# Fitting a nanobody to a charged helical surface

A surface crowded with both acids and bases poses an awkward problem: a charge that attracts one residue may repel its neighbor, while a nonpolar side chain may bury a charge without compensating it. This largely helical site belongs to a BRO1 domain-containing protein from Heracleum sosnowskyi, and the binder was a 116-residue nanobody. All structures and binding effects here came from computation, not experiment.

Target sequence: MLLHLRSSSQHVRTDSEEATAPSNVASLNEHTEINWHHVQFKTTLFLAEACGRYAAQLYDKKEFGEEIAWLKKGIDALHEARKSFSKGTAHQILDAFNTSESNLKYKLERAMKENDQVYRMRVPDKEMDFPESFLALEGH

Starting nanobody: EVQLVESGGGLVQAGGSLGLSCSASGLSFSINPVGWYRQAPGKQREFVARILITGRTDYADTVKGRFTISRDNAKNTVYLQMNSLKPEDTAVYYCSSVDSRGNEYWGQGTLVTVSS

Structure prediction before any mutation:
Amino acid sequence: MLLHLRSSSQHVRTDSEEATAPSNVASLNEHTEINWHHVQFKTTLFLAEACGRYAAQLYDKKEFGEEIAWLKKGIDALHEARKSFSKGTAHQILDAFNTSESNLKYKLERAMKENDQVYRMRVPDKEMDFPESFLALEGH
Amino acid sequence: EVQLVESGGGLVQAGGSLGLSCSASGLSFSINPVGWYRQAPGKQREFVARILITGRTDYADTVKGRFTISRDNAKNTVYLQMNSLKPEDTAVYYCSSVDSRGNEYWGQGTLVTVSS
């Protein structure tokens, strides 16, 4: 019976998520899938906003090429998660994605303009990870 | 108004090469991802390649090593270089992008025919 339930690697968990034993198969399968997508979307929003906050630190350090790279990373993360959107995706999630993406794009366009006109720094194109010190602060 | 326009399709012999391009107006490829898709007659449209705003690229397994996607932000244009073409690559090729609100945009398509 539980073999129809996805506890697969296809979903992402947050620290706030807690697995709950379900009471019936049909309701369980639908409820569990909705919960995994909701958690995945909130995790992506957190990561995208973290990219924006880290980019602001890079700006303060005058690391303008890296600022651009991190803003792009945040926007790409949002686009990757949108592939899982469906008609059942909560309106609040859709609005949050649209708002986050618009804010990051606004910052990116300003950063690219300033870099093209003034700083002319190289924009890194390699994969990047958050520093541990930044992750500790974002961990709350 | 957003418009995407593909070009560069045509007839080519198996083993040959062809370059496609997709130009956009009303949508910036420097801040929106772009993908190529293809549809052979009687088949479902399938993913071919995409380029994200970071420059990261993804390819369908069937084209890896033969096709290369690239972007020229100054021209607002994305390219698909297709090498070692096979008859099964025959299809209408579409470019597609998405804006911040999740709206999808598609070009009219360009036909690629690969003859034996």
């Amino acid at each position: 019976m539980l073999l129809h339930l996805r506890s697969s690697s296809q979903h992402v968990r947050t620290d706030s998520e807690e697995a709950t034993a379900p009471s019936n198969v049909a309701s369980l399968n639908e409820h569990t899938e909705i919960n995994w997508h909701h958690v995945q979307f909130k995790t992506t929003l957190f990561l995208a906003e973290a990219c924006g906050r880290y980019a602001a630190q890079l700006y303060d350090k005058k690391e303008f090429g890296e600022e651009i790279a991190w803003l792009k990373k945040g926007i790409d993360a949002l686009h990757e998660a949108r592939k899982s959107f469906s008609k059942g995706t909560a309106h609040q999630i859709l609005d949050a994605f649209n708002t986050s993406e618009s804010n990051l794009k606004y910052k990116l366009e300003r950063a690219m303009k300033e870099n093209d006109q003034v700083y002319r720094m190289r924009v890194p194109d390699k994969e990047m990870d958050f520093p541990e010190s930044f992750l500790a602060l974002e961990g709350h | 108004e957003v418009q995407l326009v593909e070009s560069g399709g045509g007839l080519v012999q198996a083993g040959g090469s062809l370059g496609l391009s997709c130009s956009a107006s009303g949508l910036s490829f420097s801040i929106n991802p772009v993908g190529w898709y293809r549809q052979a007659p009687g088949k479902q449209r399938e993913f071919v390649a995409r380029i994200l705003i970071t420059g990261r690229t993804d390819y369908a397994d069937t084209v890896k090593g033969r096709f290369t996607i690239s972007r020229d932000n100054a021209k607002n244009t994305v390219y698909l270089q297709m090498n070692s073409l096979k008859p099964e690559d025959t299809a209408v090729y579409y470019c597609s992008s998405v804006d911040s609100r999740g709206n999808e945009y598609w070009g009219q398509g360009t036909l690629v025919t690969v003859s034996s």

Numbering runs sequentially along each chain rather than following an antibody scheme. Each round was compared with the working design, the best one so far.

## Round 1

Here Ile31→Ala/Ile53→Ala/Thr54→Leu sharply lowered predicted binding. In CDR1, Ile31 had rested against the target's Lys105 and Glu109. In CDR2, Ile53 had lain on the target's Lys72 and Ile75, and Thr54 had hydrogen-bonded to its Asp76. The variant found no reliable pose, perhaps because it surrendered both nonpolar bulk and a hydroxyl.

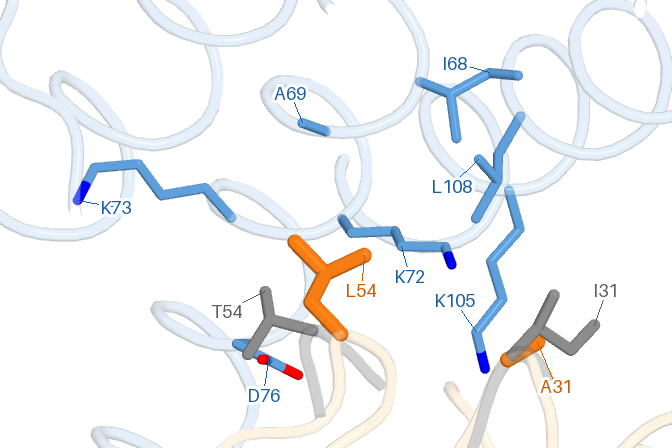
Thr54→Leu and Ile31→Ala on the earlier pose near target Asp76 and Lys105, with old side chains gray, new ones orange and target residues blue. Each close-up shows one of several predicted models, with close polar atoms joined by dashes; the text goes by what most predictions agree on, which may be fewer bonds.

## Round 2

The predicted outcome of Ile53→Leu/Gly102→Arg was a large improvement. Leu53 kept the packing on the target's Lys72 and Ile75 and the backbone hydrogen bond to its Asp76. In CDR3, Gly102 had only grazed the target's Arg82; arginine packed against it despite their like charges and formed a salt bridge with the target's Glu101. The pose shifted, bringing Ile31 onto the target's Leu108 and Thr54 onto its Lys73. Neither swap was tested alone, and both entered the working design.

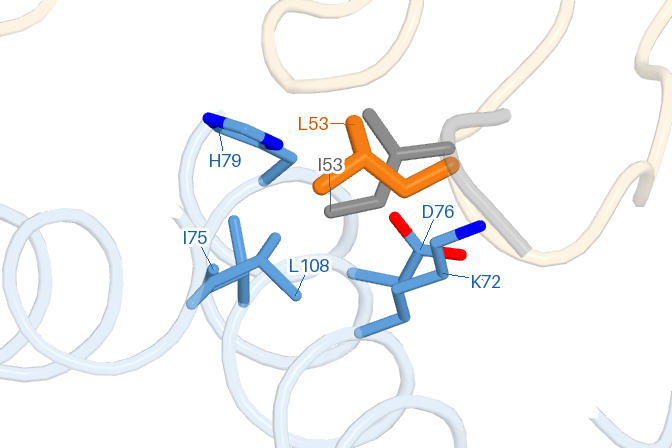
Ile53→Leu beside target Lys72, Ile75 and Asp76.

## Round 3

Arg50→Gln/Ser100→Arg gave a much worse predicted binder. Arg50, in CDR2, had formed a salt bridge with the target's Glu80 while lying close to its like-charged Lys83. Ser100, in CDR3, had only brushed the target's Ser102, Lys105 and Glu109. With no dependable pose for the variant, the cause remained unclear.

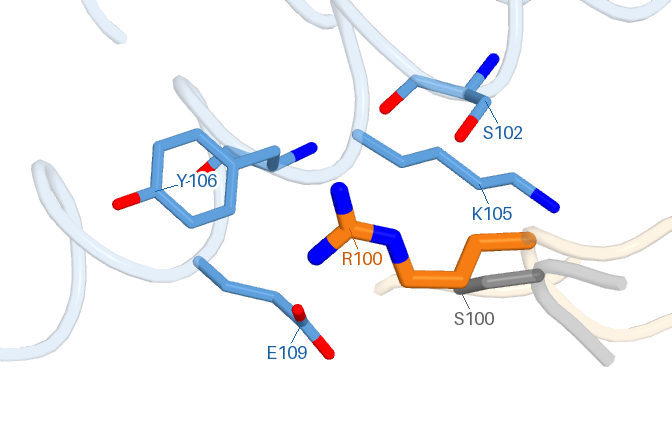
Ser100→Arg on the earlier pose, near target Lys105, Tyr106 and Glu109.

## Round 4

In the Pro33→Glu/Thr54→Trp mutant, predicted binding was greatly diminished, and no convincing pose emerged. Pro33, in CDR1, had leaned on the target's His79, while Thr54 had fitted against its Lys72, Lys73 and Asp76. Losing proline's rigidity or forcing a bulky indole into threonine's place could each have been responsible.

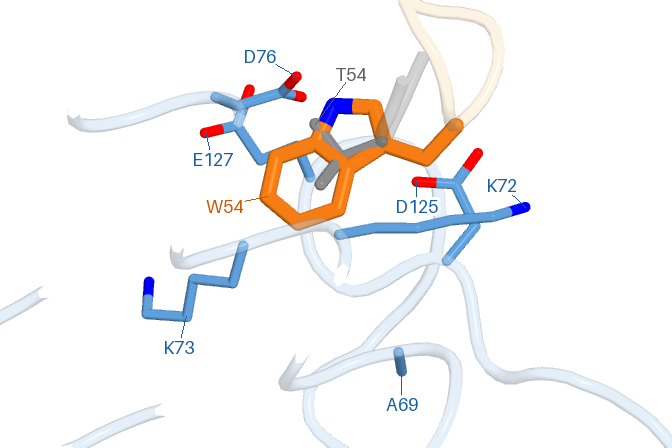
Thr54→Trp among target Lys72, Lys73 and Asp76.

## Round 5

Here Ile31→Glu/Leu53→Glu cut predicted binding steeply and left the pose uncertain. Ile31 had packed against the target's Leu108 and Glu109, and Leu53 against its Lys72 and Ile75. Carboxylates probably suited these spots poorly, since each combined a hydrophobic residue with a nearby acid.

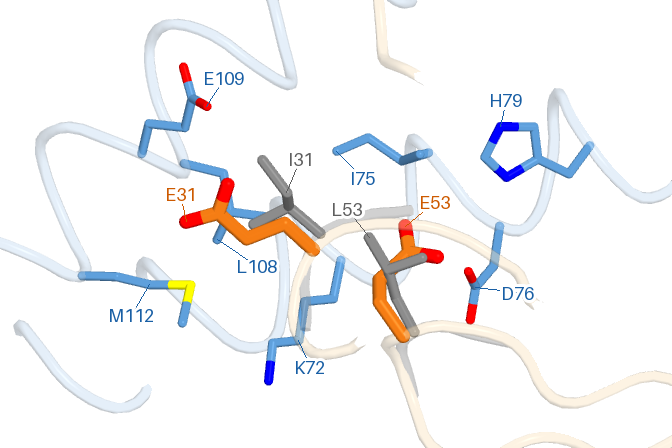
Leu53→Glu and Ile31→Glu on the earlier pose, near target Ile75, Asp76, Leu108 and Glu109.

## Round 6

For Asn32→Asp/Ser100→Arg, the computed outcome was a heavy loss. Asn32, in CDR1, had hydrogen-bonded to the target's Lys105, whereas Ser100 had made only glancing contacts. Aspartate might seem a natural partner for lysine, but the variant had no trustworthy pose, and the old contacts did not explain why.

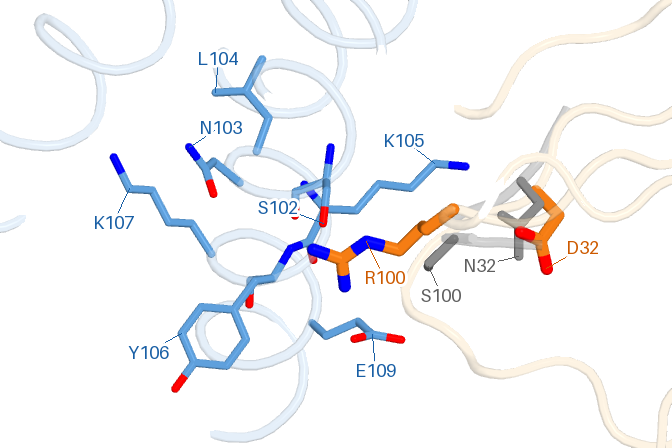
Ser100→Arg and Asn32→Asp on the earlier pose, near target Lys105 and Glu109.

## Round 7

Ile31→Val/Leu52→Thr/Asp58→Arg made a far weaker predicted binder, without a settled pose. The first two swaps shortened side chains that had packed on the target, Ile31 on Leu108 and Glu109, and CDR2's Leu52 on Asp76. Reversing the charge of Asp58, near the target's Glu80, looked electrostatically sensible, but any benefit may have been outweighed by lost packing.

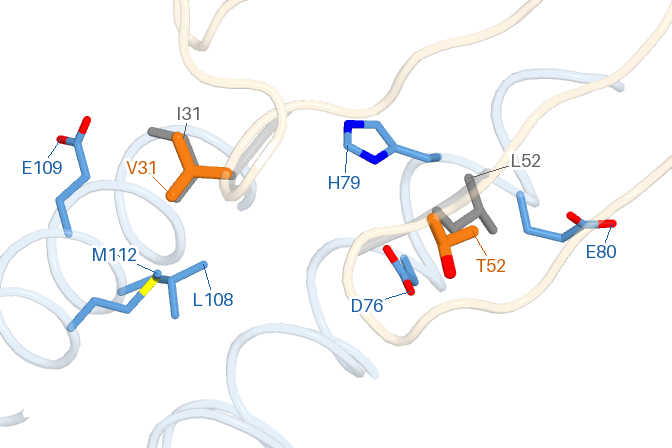
Ile31→Val and Leu52→Thr on the earlier pose, near target Asp76, Leu108 and Glu109.

## Round 8

The Leu52→Gly/Leu53→Ile mutant showed strongly diminished binding in the model. Gly52 scarcely reached the target's Asp76. Ile53 still packed on the target's Lys72 and Ile75, but in the shifted pose both it and Thr54 lost their backbone hydrogen bonds to Asp76. Arg50 lost its salt bridge to the target's Glu80, although the binder's Arg56 gained one to Asp76. Since isoleucine had made that backbone bond in the starting design, the missing Leu52 side chain seemed the likelier cause.

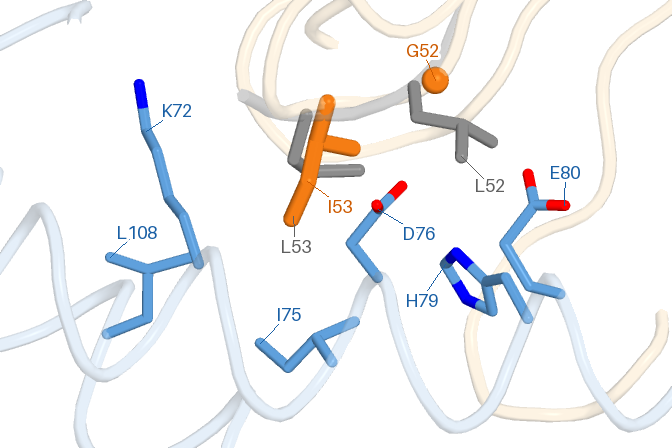
Leu53→Ile and Leu52→Gly beside target Lys72, Ile75 and Asp76.

## Round 9

Here Thr54→Leu/Arg56→Ala greatly reduced predicted binding, leaving no credible pose. Arg56, in CDR2, had only skimmed the target's Glu80, while Thr54 had bonded to the target's Asp76 through both backbone and side chain. Leucine cannot supply the latter bond, a plausible source of the loss.

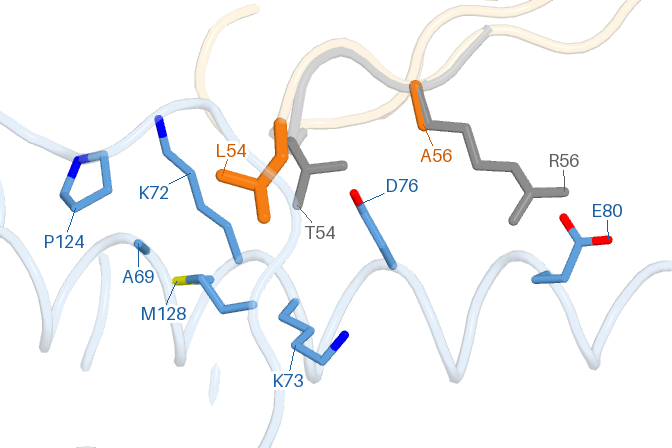
Thr54→Leu and Arg56→Ala on the earlier pose, near target Asp76 and Glu80.

## Round 10

The modelled result of Asn32→Arg/Leu52→Gln/Leu53→Lys was a severe loss, with no reliable pose. Arginine replaced a hydrogen-bond partner of the target's Lys105 with a like charge. Two leucines that had covered the target's Lys72, Ile75 and Asp76 became polar, so repulsion and poorer packing may both have contributed.

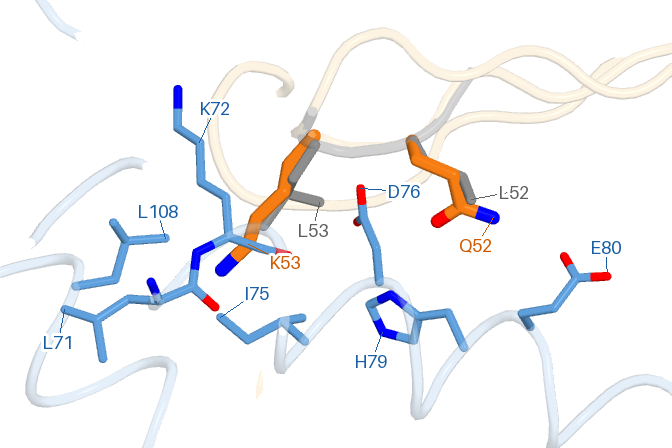
Leu53→Lys and Leu52→Gln on the earlier pose, near target Lys72, Ile75 and Asp76.

## Round 11

Arg50→Gln/Val98→Asp/Ser100→Arg produced a better predicted binder. Gln50 traded a salt bridge and a like-charge encounter for hydrogen bonds to the target's His79, Glu80 and Lys83; a neutral amide can serve acids and bases alike. Arg100 reached farther than serine, packing on the target's Lys105 and Tyr106 and pairing with its Glu109. The pose shifted, setting Ser30 against the target's Met112 and Leu52 against its Glu80.

Only Val98→Asp, in CDR3, separated this variant from round 3, so it made the difference in this combination. Yet aspartate, like valine, hardly touched the target's Lys105, and the contacts did not explain the rescue. All three swaps were carried forward.

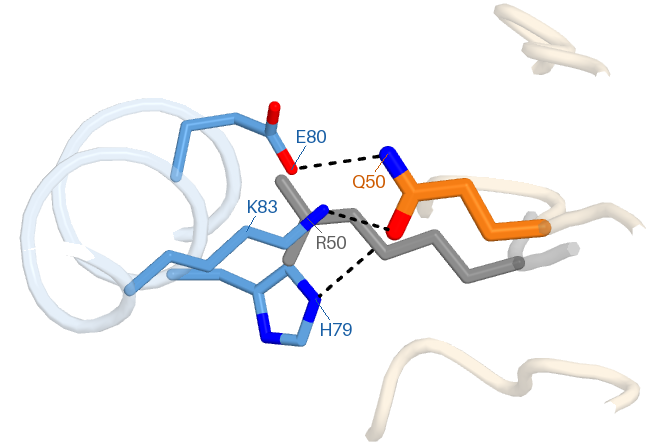
Arg50→Gln beside target His79, Glu80 and Lys83.

## Round 12

With the Pro33→Leu/Leu53→Phe/Thr54→Asn mutant, expected binding fell sharply and the pose became doubtful. Pro33 had met the target's His79, while Leu53 and Thr54 had fitted around its Lys72 and Asp76. Each replacement kept its position's broad polarity but was larger, suggesting that shape mattered too.

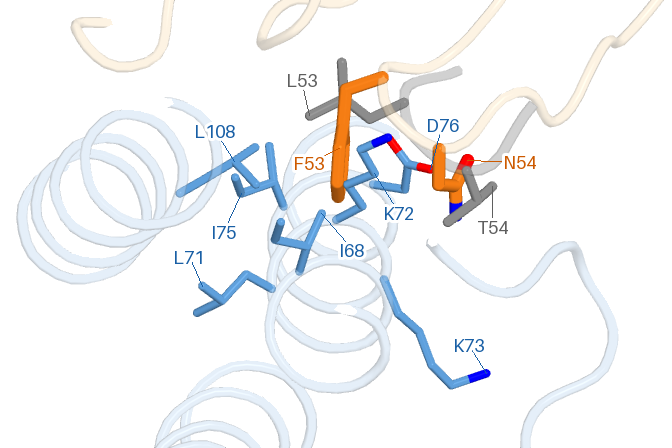
Leu53→Phe and Thr54→Asn on the earlier pose, near target Lys72, Ile75 and Asp76.

## Round 13

Here Thr54→Leu/Asp99→Ile lowered predicted binding drastically, and no firm pose was found. Asp99, in CDR3, had made only slight contact with the target's Lys105. Thr54 again lost the hydroxyl that served the target's Asp76, which pointed toward that position, although the swap was never isolated.

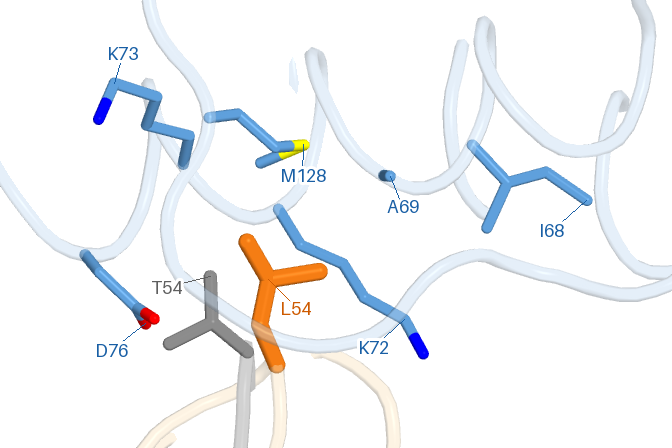
Thr54→Leu on the earlier pose, near target Lys72, Lys73 and Asp76.

## Round 14

The computed effect of Pro33→Ser/Gln50→Asn/Leu52→Arg was a large loss, with the pose unresolved. Serine removed the ring that had rested on the target's His79, and asparagine may have been too short for Gln50's hydrogen bonds. Arginine offered charge where Leu52 had packed on the target's Asp76 and Glu80, but that did not save the combination.

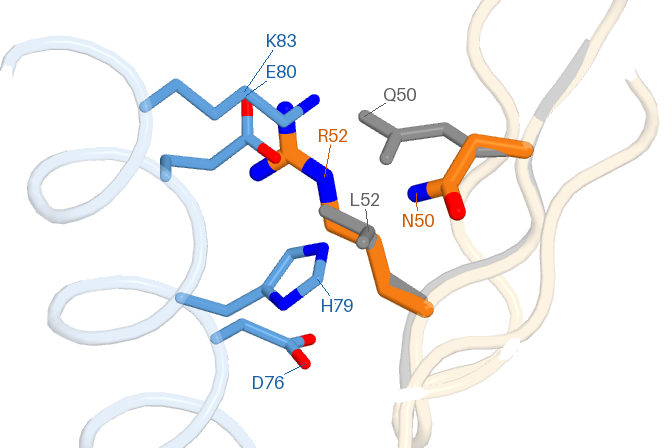
Leu52→Arg and Gln50→Asn on the earlier pose, near target Asp76, His79 and Glu80.

## Round 15

Leu52→Ala/Asp98→Asn yielded a much poorer predicted binder that could not be placed with confidence. Alanine removed most of the side chain lying on the target's Asp76 and Glu80. Asparagine neutralized Asp98, which had barely reached the target's Lys105 but had mattered in round 11. Either change could have been costly.

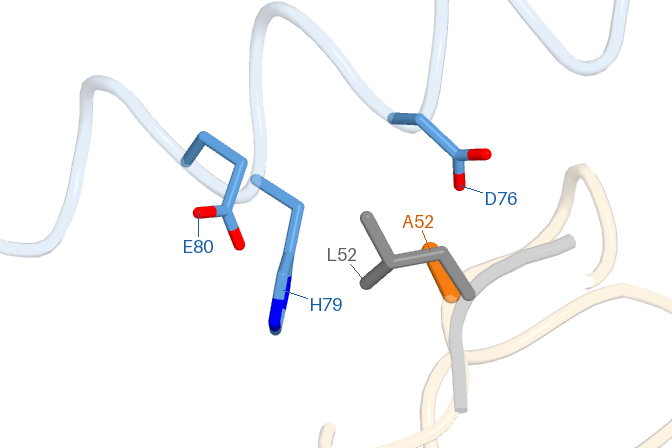
Leu52→Ala on the earlier pose, near target Asp76, His79 and Glu80.

## Round 16

In the Ser30→Tyr/Leu53→Thr mutant, predicted binding was roughly preserved. Tyr30, in CDR1, lay on the target's Met112 as serine had. Thr53 gave up packing on the target's Ile75 and Asp76 but added hydrogen bonds to Asp76 and the Lys72 backbone. The pose shifted, and Thr54 left the target's Lys73. Polar gains may have offset packing losses, and the working design stayed unchanged.

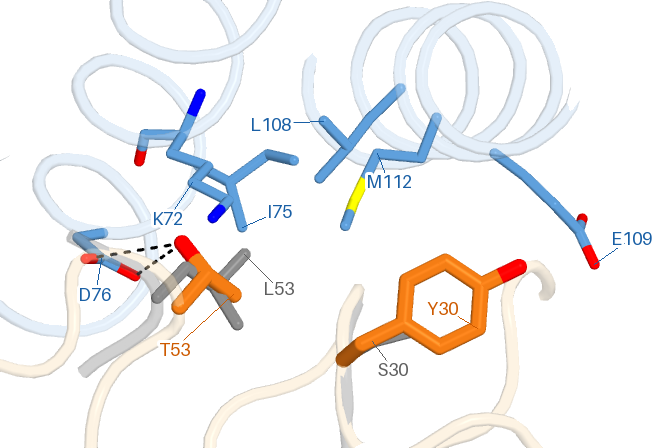
Leu53→Thr and Ser30→Tyr near target Lys72, Asp76 and Met112.

## Round 17

Here Asp99→Gly/Arg101→Tyr raised predicted binding. Arg101, in CDR3, had held no steady contact, whereas tyrosine packed on the target's hydrophobic Leu94. Gly99 lightly touched the target's Arg82, Asn98 and Glu101, and its flexibility may have let the loop rearrange. Arg100 left the target's Lys105 and Glu109 and made a backbone hydrogen bond to its Arg82. Asp98 gained a hydrogen bond to the target's His79, and Arg102's like-charge encounter with Arg82 eased. Both swaps were kept, their separate contributions unknown.

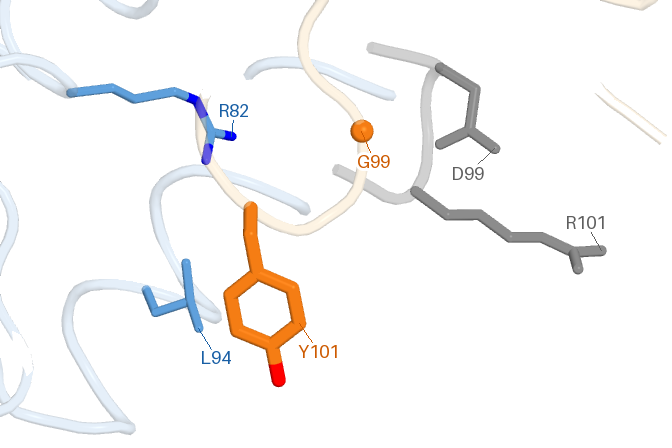
Asp99→Gly and Arg101→Tyr near target Arg82 and Leu94, with the old binder laid onto the new pose.

## The resulting design

The best design came from round 17 and carried Arg50→Gln/Ile53→Leu/Val98→Asp/Asp99→Gly/Ser100→Arg/Arg101→Tyr/Gly102→Arg. It had a confidently modelled interface and was predicted to bind far better than the start.

Final nanobody: EVQLVESGGGLVQAGGSLGLSCSASGLSFSINPVGWYRQAPGKQREFVAQILLTGRTDYADTVKGRFTISRDNAKNTVYLQMNSLKPEDTAVYYCSSDGRYRNEYWGQGTLVTVSS

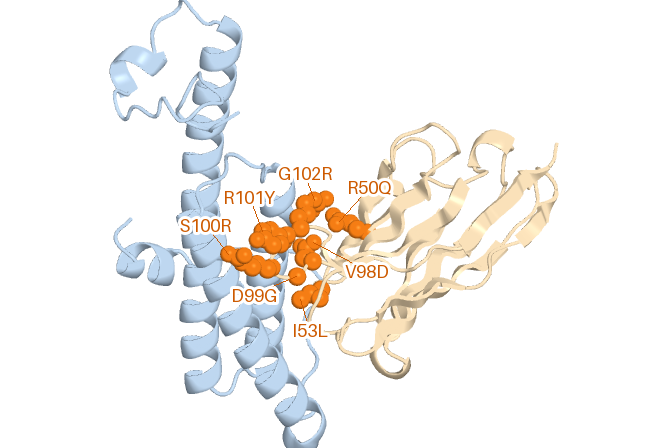
The final complex, with the target pale blue, the binder pale orange and side chains that differ from the start as orange spheres.

## What this target wants

The predictions favored a snug CDR2 around the target's Asp76: leucine at 52, leucine or possibly threonine at 53, and threonine at 54 for its hydrogen bonds. Neutral Gln50 suited the target's His79 and Glu80 when accompanied by Asp98. In CDR1, they favored keeping Ile31 against the target's Leu108, Asn32 bonded to its Lys105, and Pro33 on its His79.

CDR3 offered the most room for change. The favored loop combined Asp98 and flexible Gly99 with Arg100, finally paired with the target's Asp95, an aromatic Tyr101 on the target's Leu94, and Arg102 lying along its Arg82 and Lys83.

The predictions disfavored shrinking Ile31 or Leu52, replacing Asn32, Pro33 or Thr54, and putting charges into the packing positions 31, 52 and 53. Because swaps always came in groups, these preferences remain inferences, and a swap that fares poorly in one combination may fare well in another.